A binder at this site had to satisfy the polar backbone of a β-strand while also fitting the helices beside it, where small nonpolar side chains lie close to charged arginines. The target was FabG from Actinomycetes, the 3-oxoacyl-[acyl-carrier-protein] reductase of fatty acid synthesis. All structures and binding outcomes described here came from computation, and none was measured.

Target sequence: MGLDILVNNAGTGTATPFVDLSLDTVREVLDVDLVGPLLCGQRAARRILWQGRGGRIVNITSVHEHQPRVGAGSYCAAKAGLGLLTQVMALELAEYGITVNAVAPGEIATPMTGNADADVHAVSRPGVPLGRPGDAREVAEVVAFLAGPDASYVTGASWAVDGSMLRMGPMAGSHVDHDRWRRT

Starting 72-residue minibinder: GKRRIMVNMGGLRDDSDDDYVTLPQDLPYYDDEGKSKVVPVKAVIPKEEVTSDVLLAEVDEDGNVELEVLDL

Modelled complex:
Amino acid sequence: MGLDILVNNAGTGTATPFVDLSLDTVREVLDVDLVGPLLCGQRAARRILWQGRGGRIVNITSVHEHQPRVGAGSYCAAKAGLGLLTQVMALELAEYGITVNAVAPGEIATPMTGNADADVHAVSRPGVPLGRPGDAREVAEVVAFLAGPDASYVTGASWAVDGSMLRMGPMAGSHVDHDRWRRT
Amino acid sequence: GKRRIMVNMGGLRDDSDDDYVTLPQDLPYYDDEGKSKVVPVKAVIPKEEVTSDVLLAEVDEDGNVELEVLDL
Repeated sequence: MGLDILVNNAGTGTATPFVDLSLDTVREVLDVDLVGPLLCGQRAARRILWQGRGGRIVNITSVHEHQPRVGAGSYCAAKAGLGLLTQVMALELAEYGITVNAVAPGEIATPMTGNADADVHAVSRPGVPLGRPGDAREVAEVVAFLAGPDASYVTGASWAVDGSMLRMGPMAGSHVDHDRWRRT
Repeated sequence: GKRRIMVNMGGLRDDSDDDYVTLPQDLPYYDDEGKSKVVPVKAVIPKEEVTSDVLLAEVDEDGNVELEVLDL
């Protein structure tokens, strides 16, 4: 049976200091966030190849593919690994008309965290240049573009959907207006 | 024609109320005019029937979805 699109939307994380990480926890996070997408990617690629029409693979990573979070050592490792695996898959599958890309969401409000549906755009997030968390549809629209016919020349990329969160650091505005370069 | 979309949902399908920020299980698809759509997955499969982390969606040109749980 054939396949057109794979979306790897796997994720589990931890909030555990590095020195307290158990091997069992590390293995569980790596299995879910990295090995699972790898195995699904293999099976999906074989089905897409059998169909012979090319296809799309989108791996949902995280801004933590690129940027650390205290207490998230195994999660960051898994997501960074998936980011580079995405690049390997893109190189190897390109000749078959298969594009492989990562989408790296920042802070996204979800329905499972309570009132996300009611007021996501009104929540203030000074650490995010757009000033708010994203919503799930803002990520889904990027995934849909990458999974569609118009993204035929995009492969091996990691696209942040993060309100520019990844551009922030302690020195971002340090040389202008005493770090008051914006009106938070 | 129909689009076949495999979704890996990462091993945890149960509600994690307070400790997780997860993306919705919405599916991207393209209609025959190239317009992107998003289709919620969890609205059609009872939680107790989800026995695997992997779903197969078949989405027609009108956006109608048939879902199947895949054994991997």

In the starting model, the binder's first strand paired with the target backbone from D4 to N9, while its second and third strands reached the target's A136–A147 helix and the following loop. Each variant was compared with the parent, the best design up to that point.

M6V+D17W changed a first-strand methionine that lay against target L3, L6 and R47, and a loop aspartate with no lasting target contact. Introduced into the binder, the pair gave a predicted affinity that was badly compromised. The variant could not be placed reliably on the target. Valine may have been too short to replace methionine, though the tryptophan could also have been responsible.

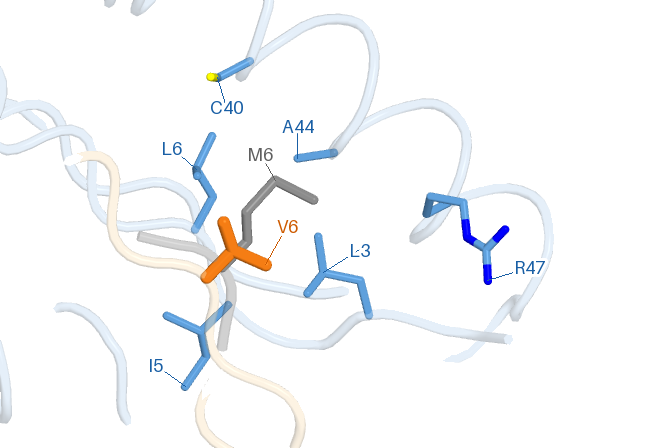
M6V near target L3, L6 and R47, with the old side chain gray, the new one orange and target residues blue, as in all close-ups. In every panel, a dashed line is a polar contact in that particular model; the description keeps to bonds found in a majority of the models.

D26Y replaced a second-strand aspartate that made no steady contact with the target. With D26Y, the binder was predicted to bind much more tightly, and this variant became the parent. The tyrosine lay across target A136, R137 and A140. Its ring probably covered the small alanines and the hydrocarbon part of the arginine, a surface poorly suited to a short carboxylate. Binder M6 also gained contact with target A44, and binder L12 with target N9 and G11.

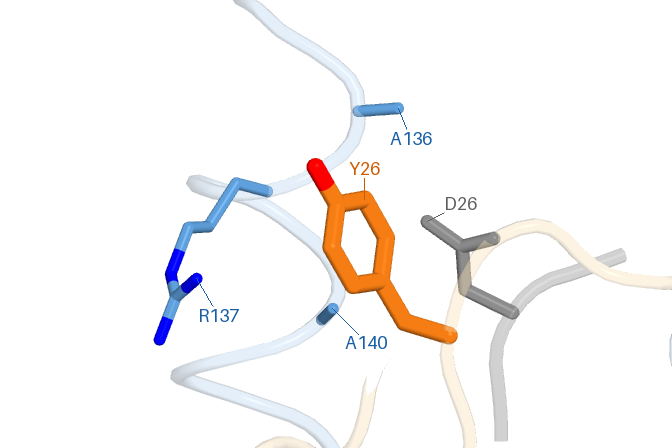
D26Y with target A136, R137 and A140.

G10A added a methyl group to a loop residue whose backbone hydrogen-bonded to target G11. When G10A was modeled, the complex was essentially unaffected, and the parent was retained. The hydrogen bond persisted, suggesting that it did not require glycine.

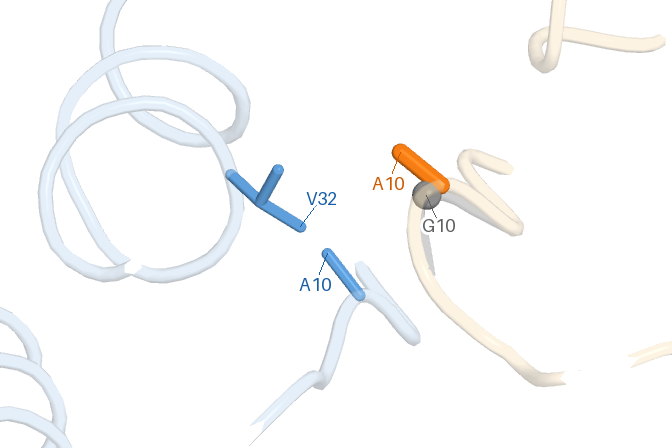
G10A with target A10 and V32.

R4Q+M6E altered the first strand, where R4 touched target M1 and L3, and M6 touched target L3, L6 and A44. The R4Q+M6E form was predicted to grip the target far less tightly and was dropped. Q4 kept its backbone bond to target D4 but lost the one to target I5. E6 formed salt bridges with target R43 and R47 while giving up target L6 and A44. Charge pairing may have been a poor exchange for nonpolar contact, but the two mutations were not tested separately.

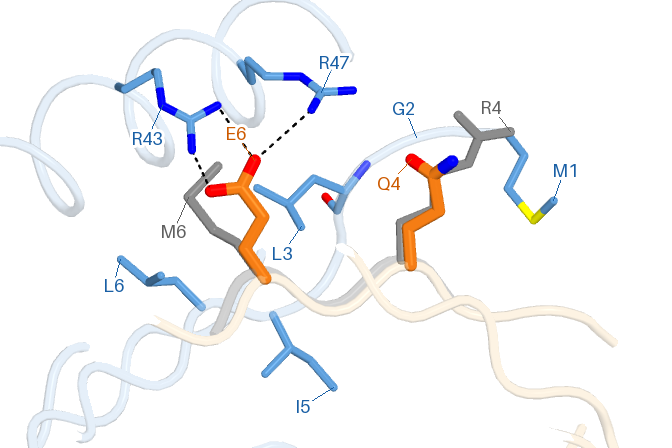
R4Q+M6E with target M1, L3, L6, R43 and R47.

G10A+Y26D changed the glycine bonded to target G11 and the tyrosine covering target A136, R137 and A140. The computed effect on binding was strongly unfavorable, so the parent stayed. D26 reached only target A140, and binder S36 lost contact with target A144. Because G10A alone had been neutral, removal of the ring was the likely cause.

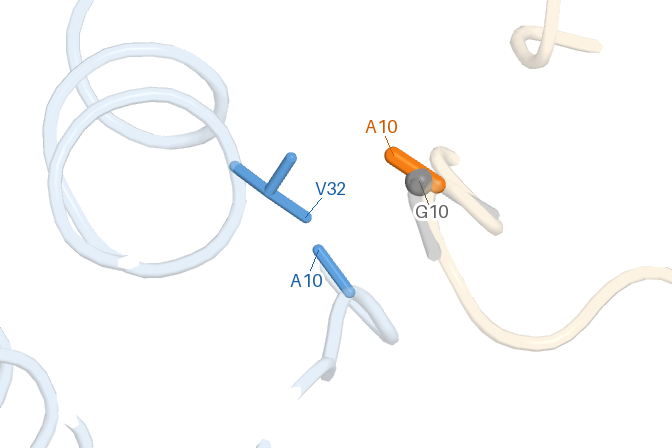
G10A, one of this variant's mutations, with target A10 and V32.

I5V+N8Y changed binder I5, which rested on target I5, and binder N8, which hydrogen-bonded to target N8, touched target C40 and paired with the target backbone at V7, N9 and A10. The pair left predicted affinity about the same and was not carried forward. V5 still met target I5. Y8 reached target G36 and P37 and bonded to the backbone of target V32, but lost the hydrogen bonds to target N8 and A10. Gains and losses may have canceled.

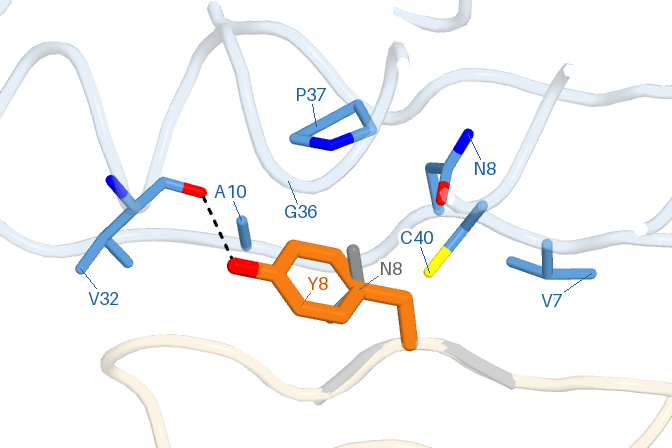
N8Y with target N8, A10, V32, G36, P37 and C40.

Y30R+G34Y replaced a second-strand tyrosine lying against target I5, G148 and P149, and a third-strand glycine that grazed target P149 and D150. With both mutations, the binder appeared in the model to bind much less tightly, and the parent was kept. R30 formed a salt bridge with target D150 but left target I5 and G148, while Y34 only brushed target D150. The lost ring contacts may have mattered, as may fitting a bulky residue in place of glycine.

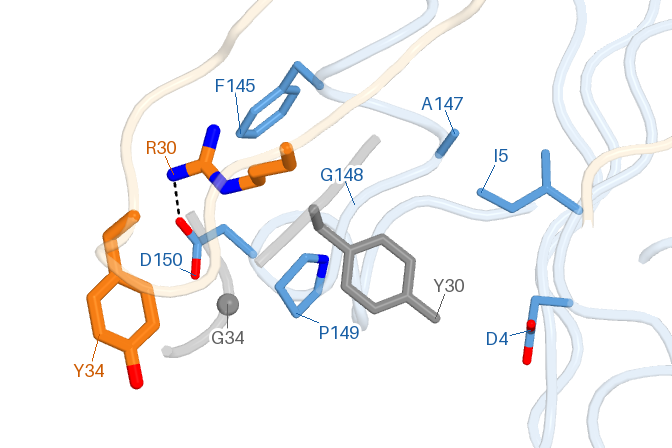
Y30R+G34Y with target I5, G148, P149 and D150.

N8R+Y30I changed the asparagine bonded to target N8 and the tyrosine beside target I5, G148 and P149. When the pair was modeled, the complex was greatly destabilized, and the variant was set aside. R8 reached target V32, G36 and P37, much as Y8 had, whereas I30 retained only target P149. The binder's G10 and L12 also lost their hold on the target's N9–G11 loop. Either mutation could have contributed, although both variants lacking Y30 had now fared poorly.

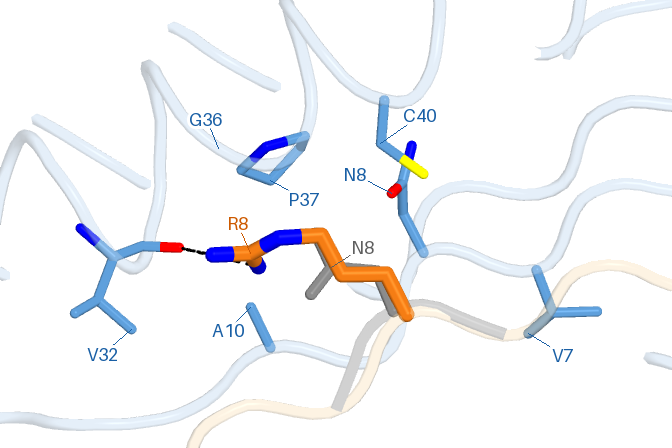
N8R with target N8, V32, G36, P37 and C40.

V7I enlarged a first-strand valine that made only glancing contact with target V7. The V7I form was predicted to grip about as tightly as the parent and was not adopted. The isoleucine remained just as peripheral, so its extra carbon apparently buried little.

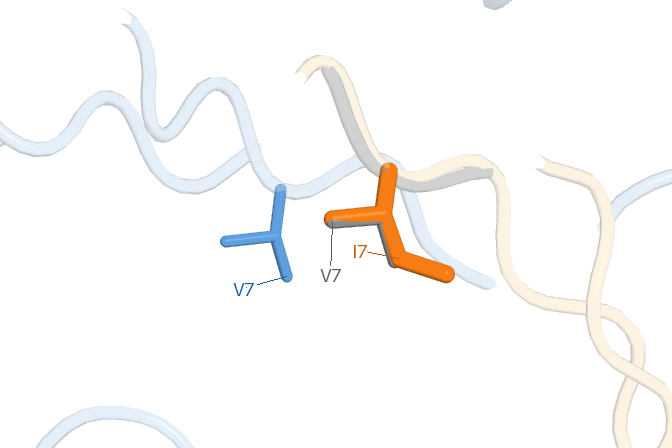
Binder V7I with target V7.

M6Y+V7Y put aromatic rings in place of that valine and the methionine lying against target L3, L6 and A44. The predicted effect on binding was very unfavorable, and the parent stood. No dependable binding arrangement emerged. Adjacent tyrosines may have crowded the strand pairing, but there were no contacts from which to check this.

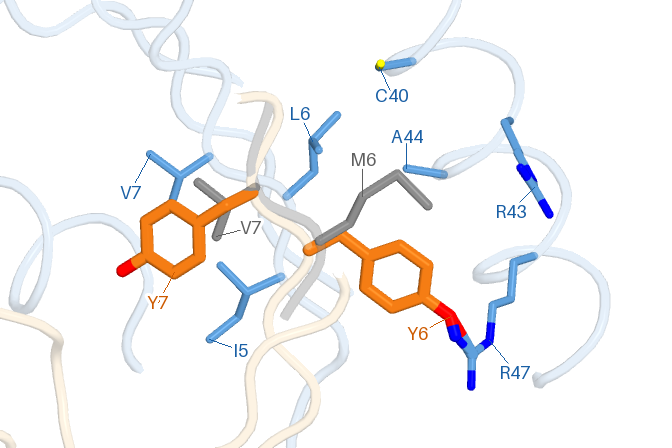
M6Y+V7Y with target L6, V7, A44 and R47.

N8L+L56Q exchanged the asparagine bonded to target N8 and a fourth-strand leucine that skimmed target L3 and R47. Together they severely compromised predicted affinity and were discarded. The model did not settle on a trustworthy complex. Leucine cannot make side-chain hydrogen bonds, but Y8 had been tolerated without the bond to target N8, so that loss seemed an incomplete explanation. A polar glutamine at position 56 might also have disturbed the binder's own packing.

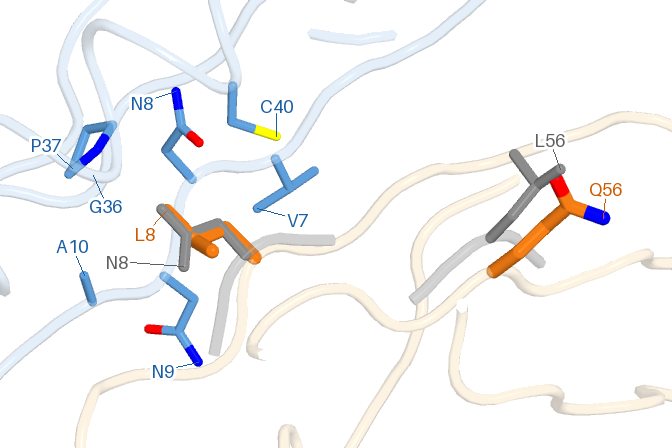
N8L+L56Q with target N8, N9, A10 and C40.

N8H+Y26E changed the same asparagine along with the tyrosine on target A136, R137 and A140. With these mutations, the binder was expected to bind far less tightly, and the parent was unchanged. Its position on the target was too uncertain to interpret. An acid at position 26 had already been costly, making Y26E a plausible cause, while the histidine's share remained unknown.

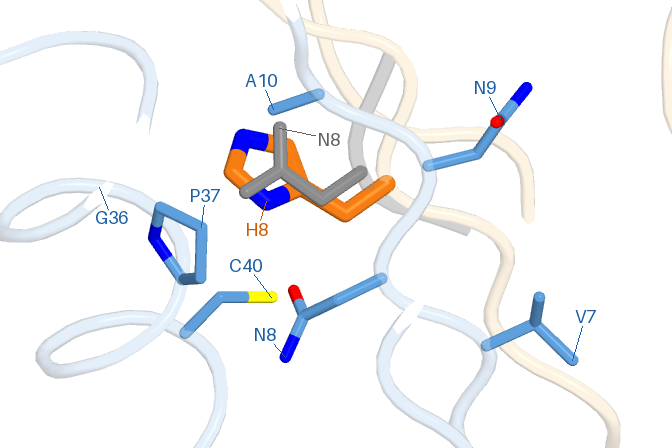
N8H with target N8, N9, A10 and C40.

Q25Y+D71L altered two residues on the fringe of the interface, a second-strand glutamine near target A136 and a C-terminal aspartate near target R43. The modeled complex was about as stable as before, and neither mutation was kept. Y25 met target N9, and L71 stayed marginal. Binder P28 lost target I5 and A147, and binder M6 lost target A44, which may have offset the new contact.

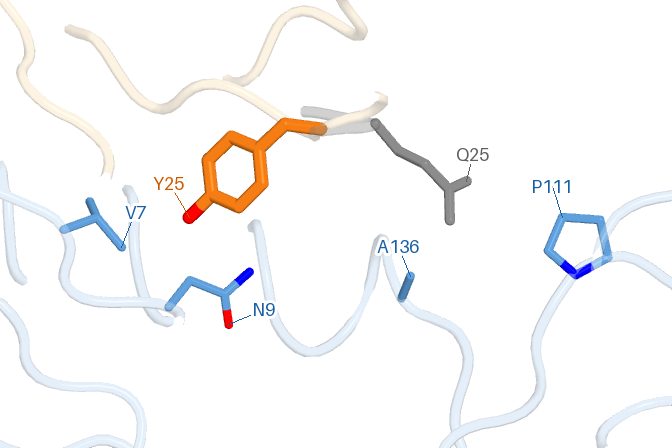
Q25Y with target V7, N9, P111 and A136.

D53N removed the charge from a loop residue that had no regular target contact. The D53N form was predicted to hold the target about as tightly, so the parent remained. The asparagine also made no steady contact, consistent with a position outside the interface.

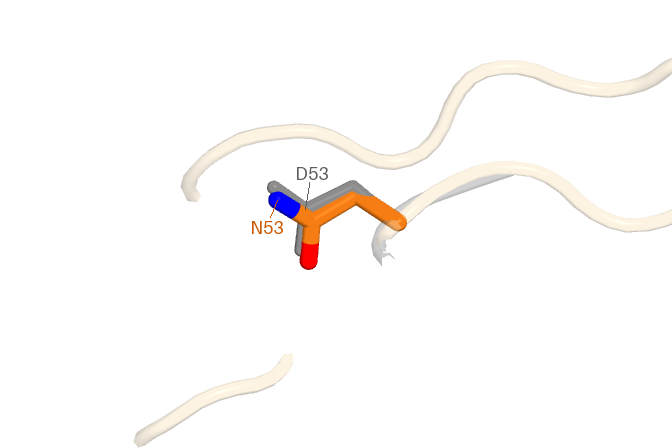
D53N, with no target residue close enough to be drawn.

Q25I+D31T changed two second-strand residues, the glutamine that brushed target A136 and an aspartate with no steady target contact. The computed effect on binding was favorable, and this variant became the parent. Neither new side chain engaged the target consistently. Elsewhere, binder M9 met target N9 and the backbone of binder D71 bonded to target R43, while binder L12 left target G11. Isoleucine and threonine are β-branched and suit strands, so they may have steadied the sheet, but the contacts did not explain the gain or assign it to either mutation.

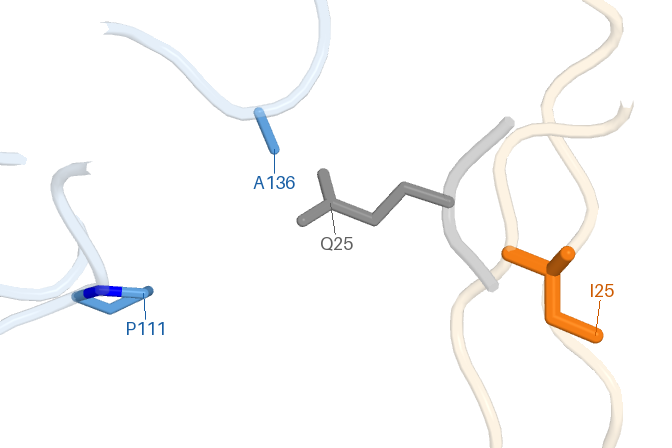
Q25I with target P111 and A136.

L72Q made the C-terminal leucine polar, at a position that only grazed target R43. Introduced into the binder, it conserved predicted affinity and was not retained. Q72 was equally marginal. New contacts of binder V54 with target C40 and binder L70 with target R43 brought no evident benefit.

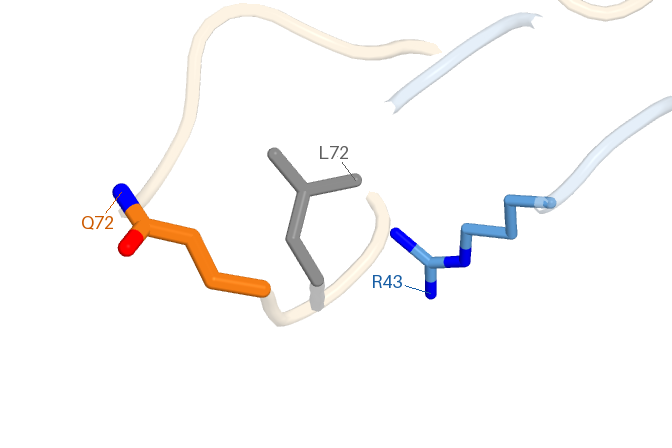
L72Q with target R43.

The best design overall carried Q25I+D26Y+D31T. Its interface was modeled with confidence, and its predicted binding was far better than that of the starting design.

Final sequence: GKRRIMVNMGGLRDDSDDDYVTLPIYLPYYTDEGKSKVVPVKAVIPKEEVTSDVLLAEVDEDGNVELEVLDL

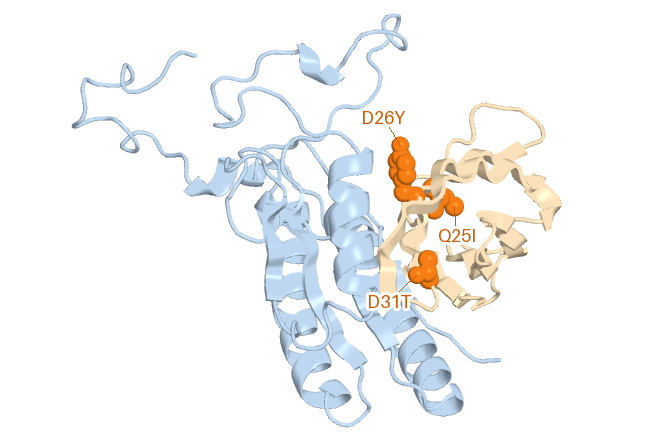
The final complex, with the target pale blue, the binder pale orange and side chains that differ from the start shown as orange spheres.

The predictions favored a binder that paired its R4–G10 backbone with the target's D4–G11 stretch and covered the neighboring surface with nonpolar side chains. The clearest preference was for tyrosine at binder position 26, over target A136, R137 and A140. Methionine at position 6, against target L3, L6, C40 and A44, and tyrosine at position 30, against target I5, G148 and P149, also looked worth preserving, although their replacements always came with a second mutation. Asparagine served at position 8, where tyrosine was tolerated alongside I5V. Binder P28, S36 and V38 completed the contact with the target's A136–A147 helix but were never varied.

The models also favored I25 and T31 as a pair, and were indifferent to modest changes at binder positions 7, 10, 53 and 72. They argued against acids at position 26, adjacent bulky rings at positions 6 and 7, and trading nonpolar contact at position 6 or 30 for a salt bridge.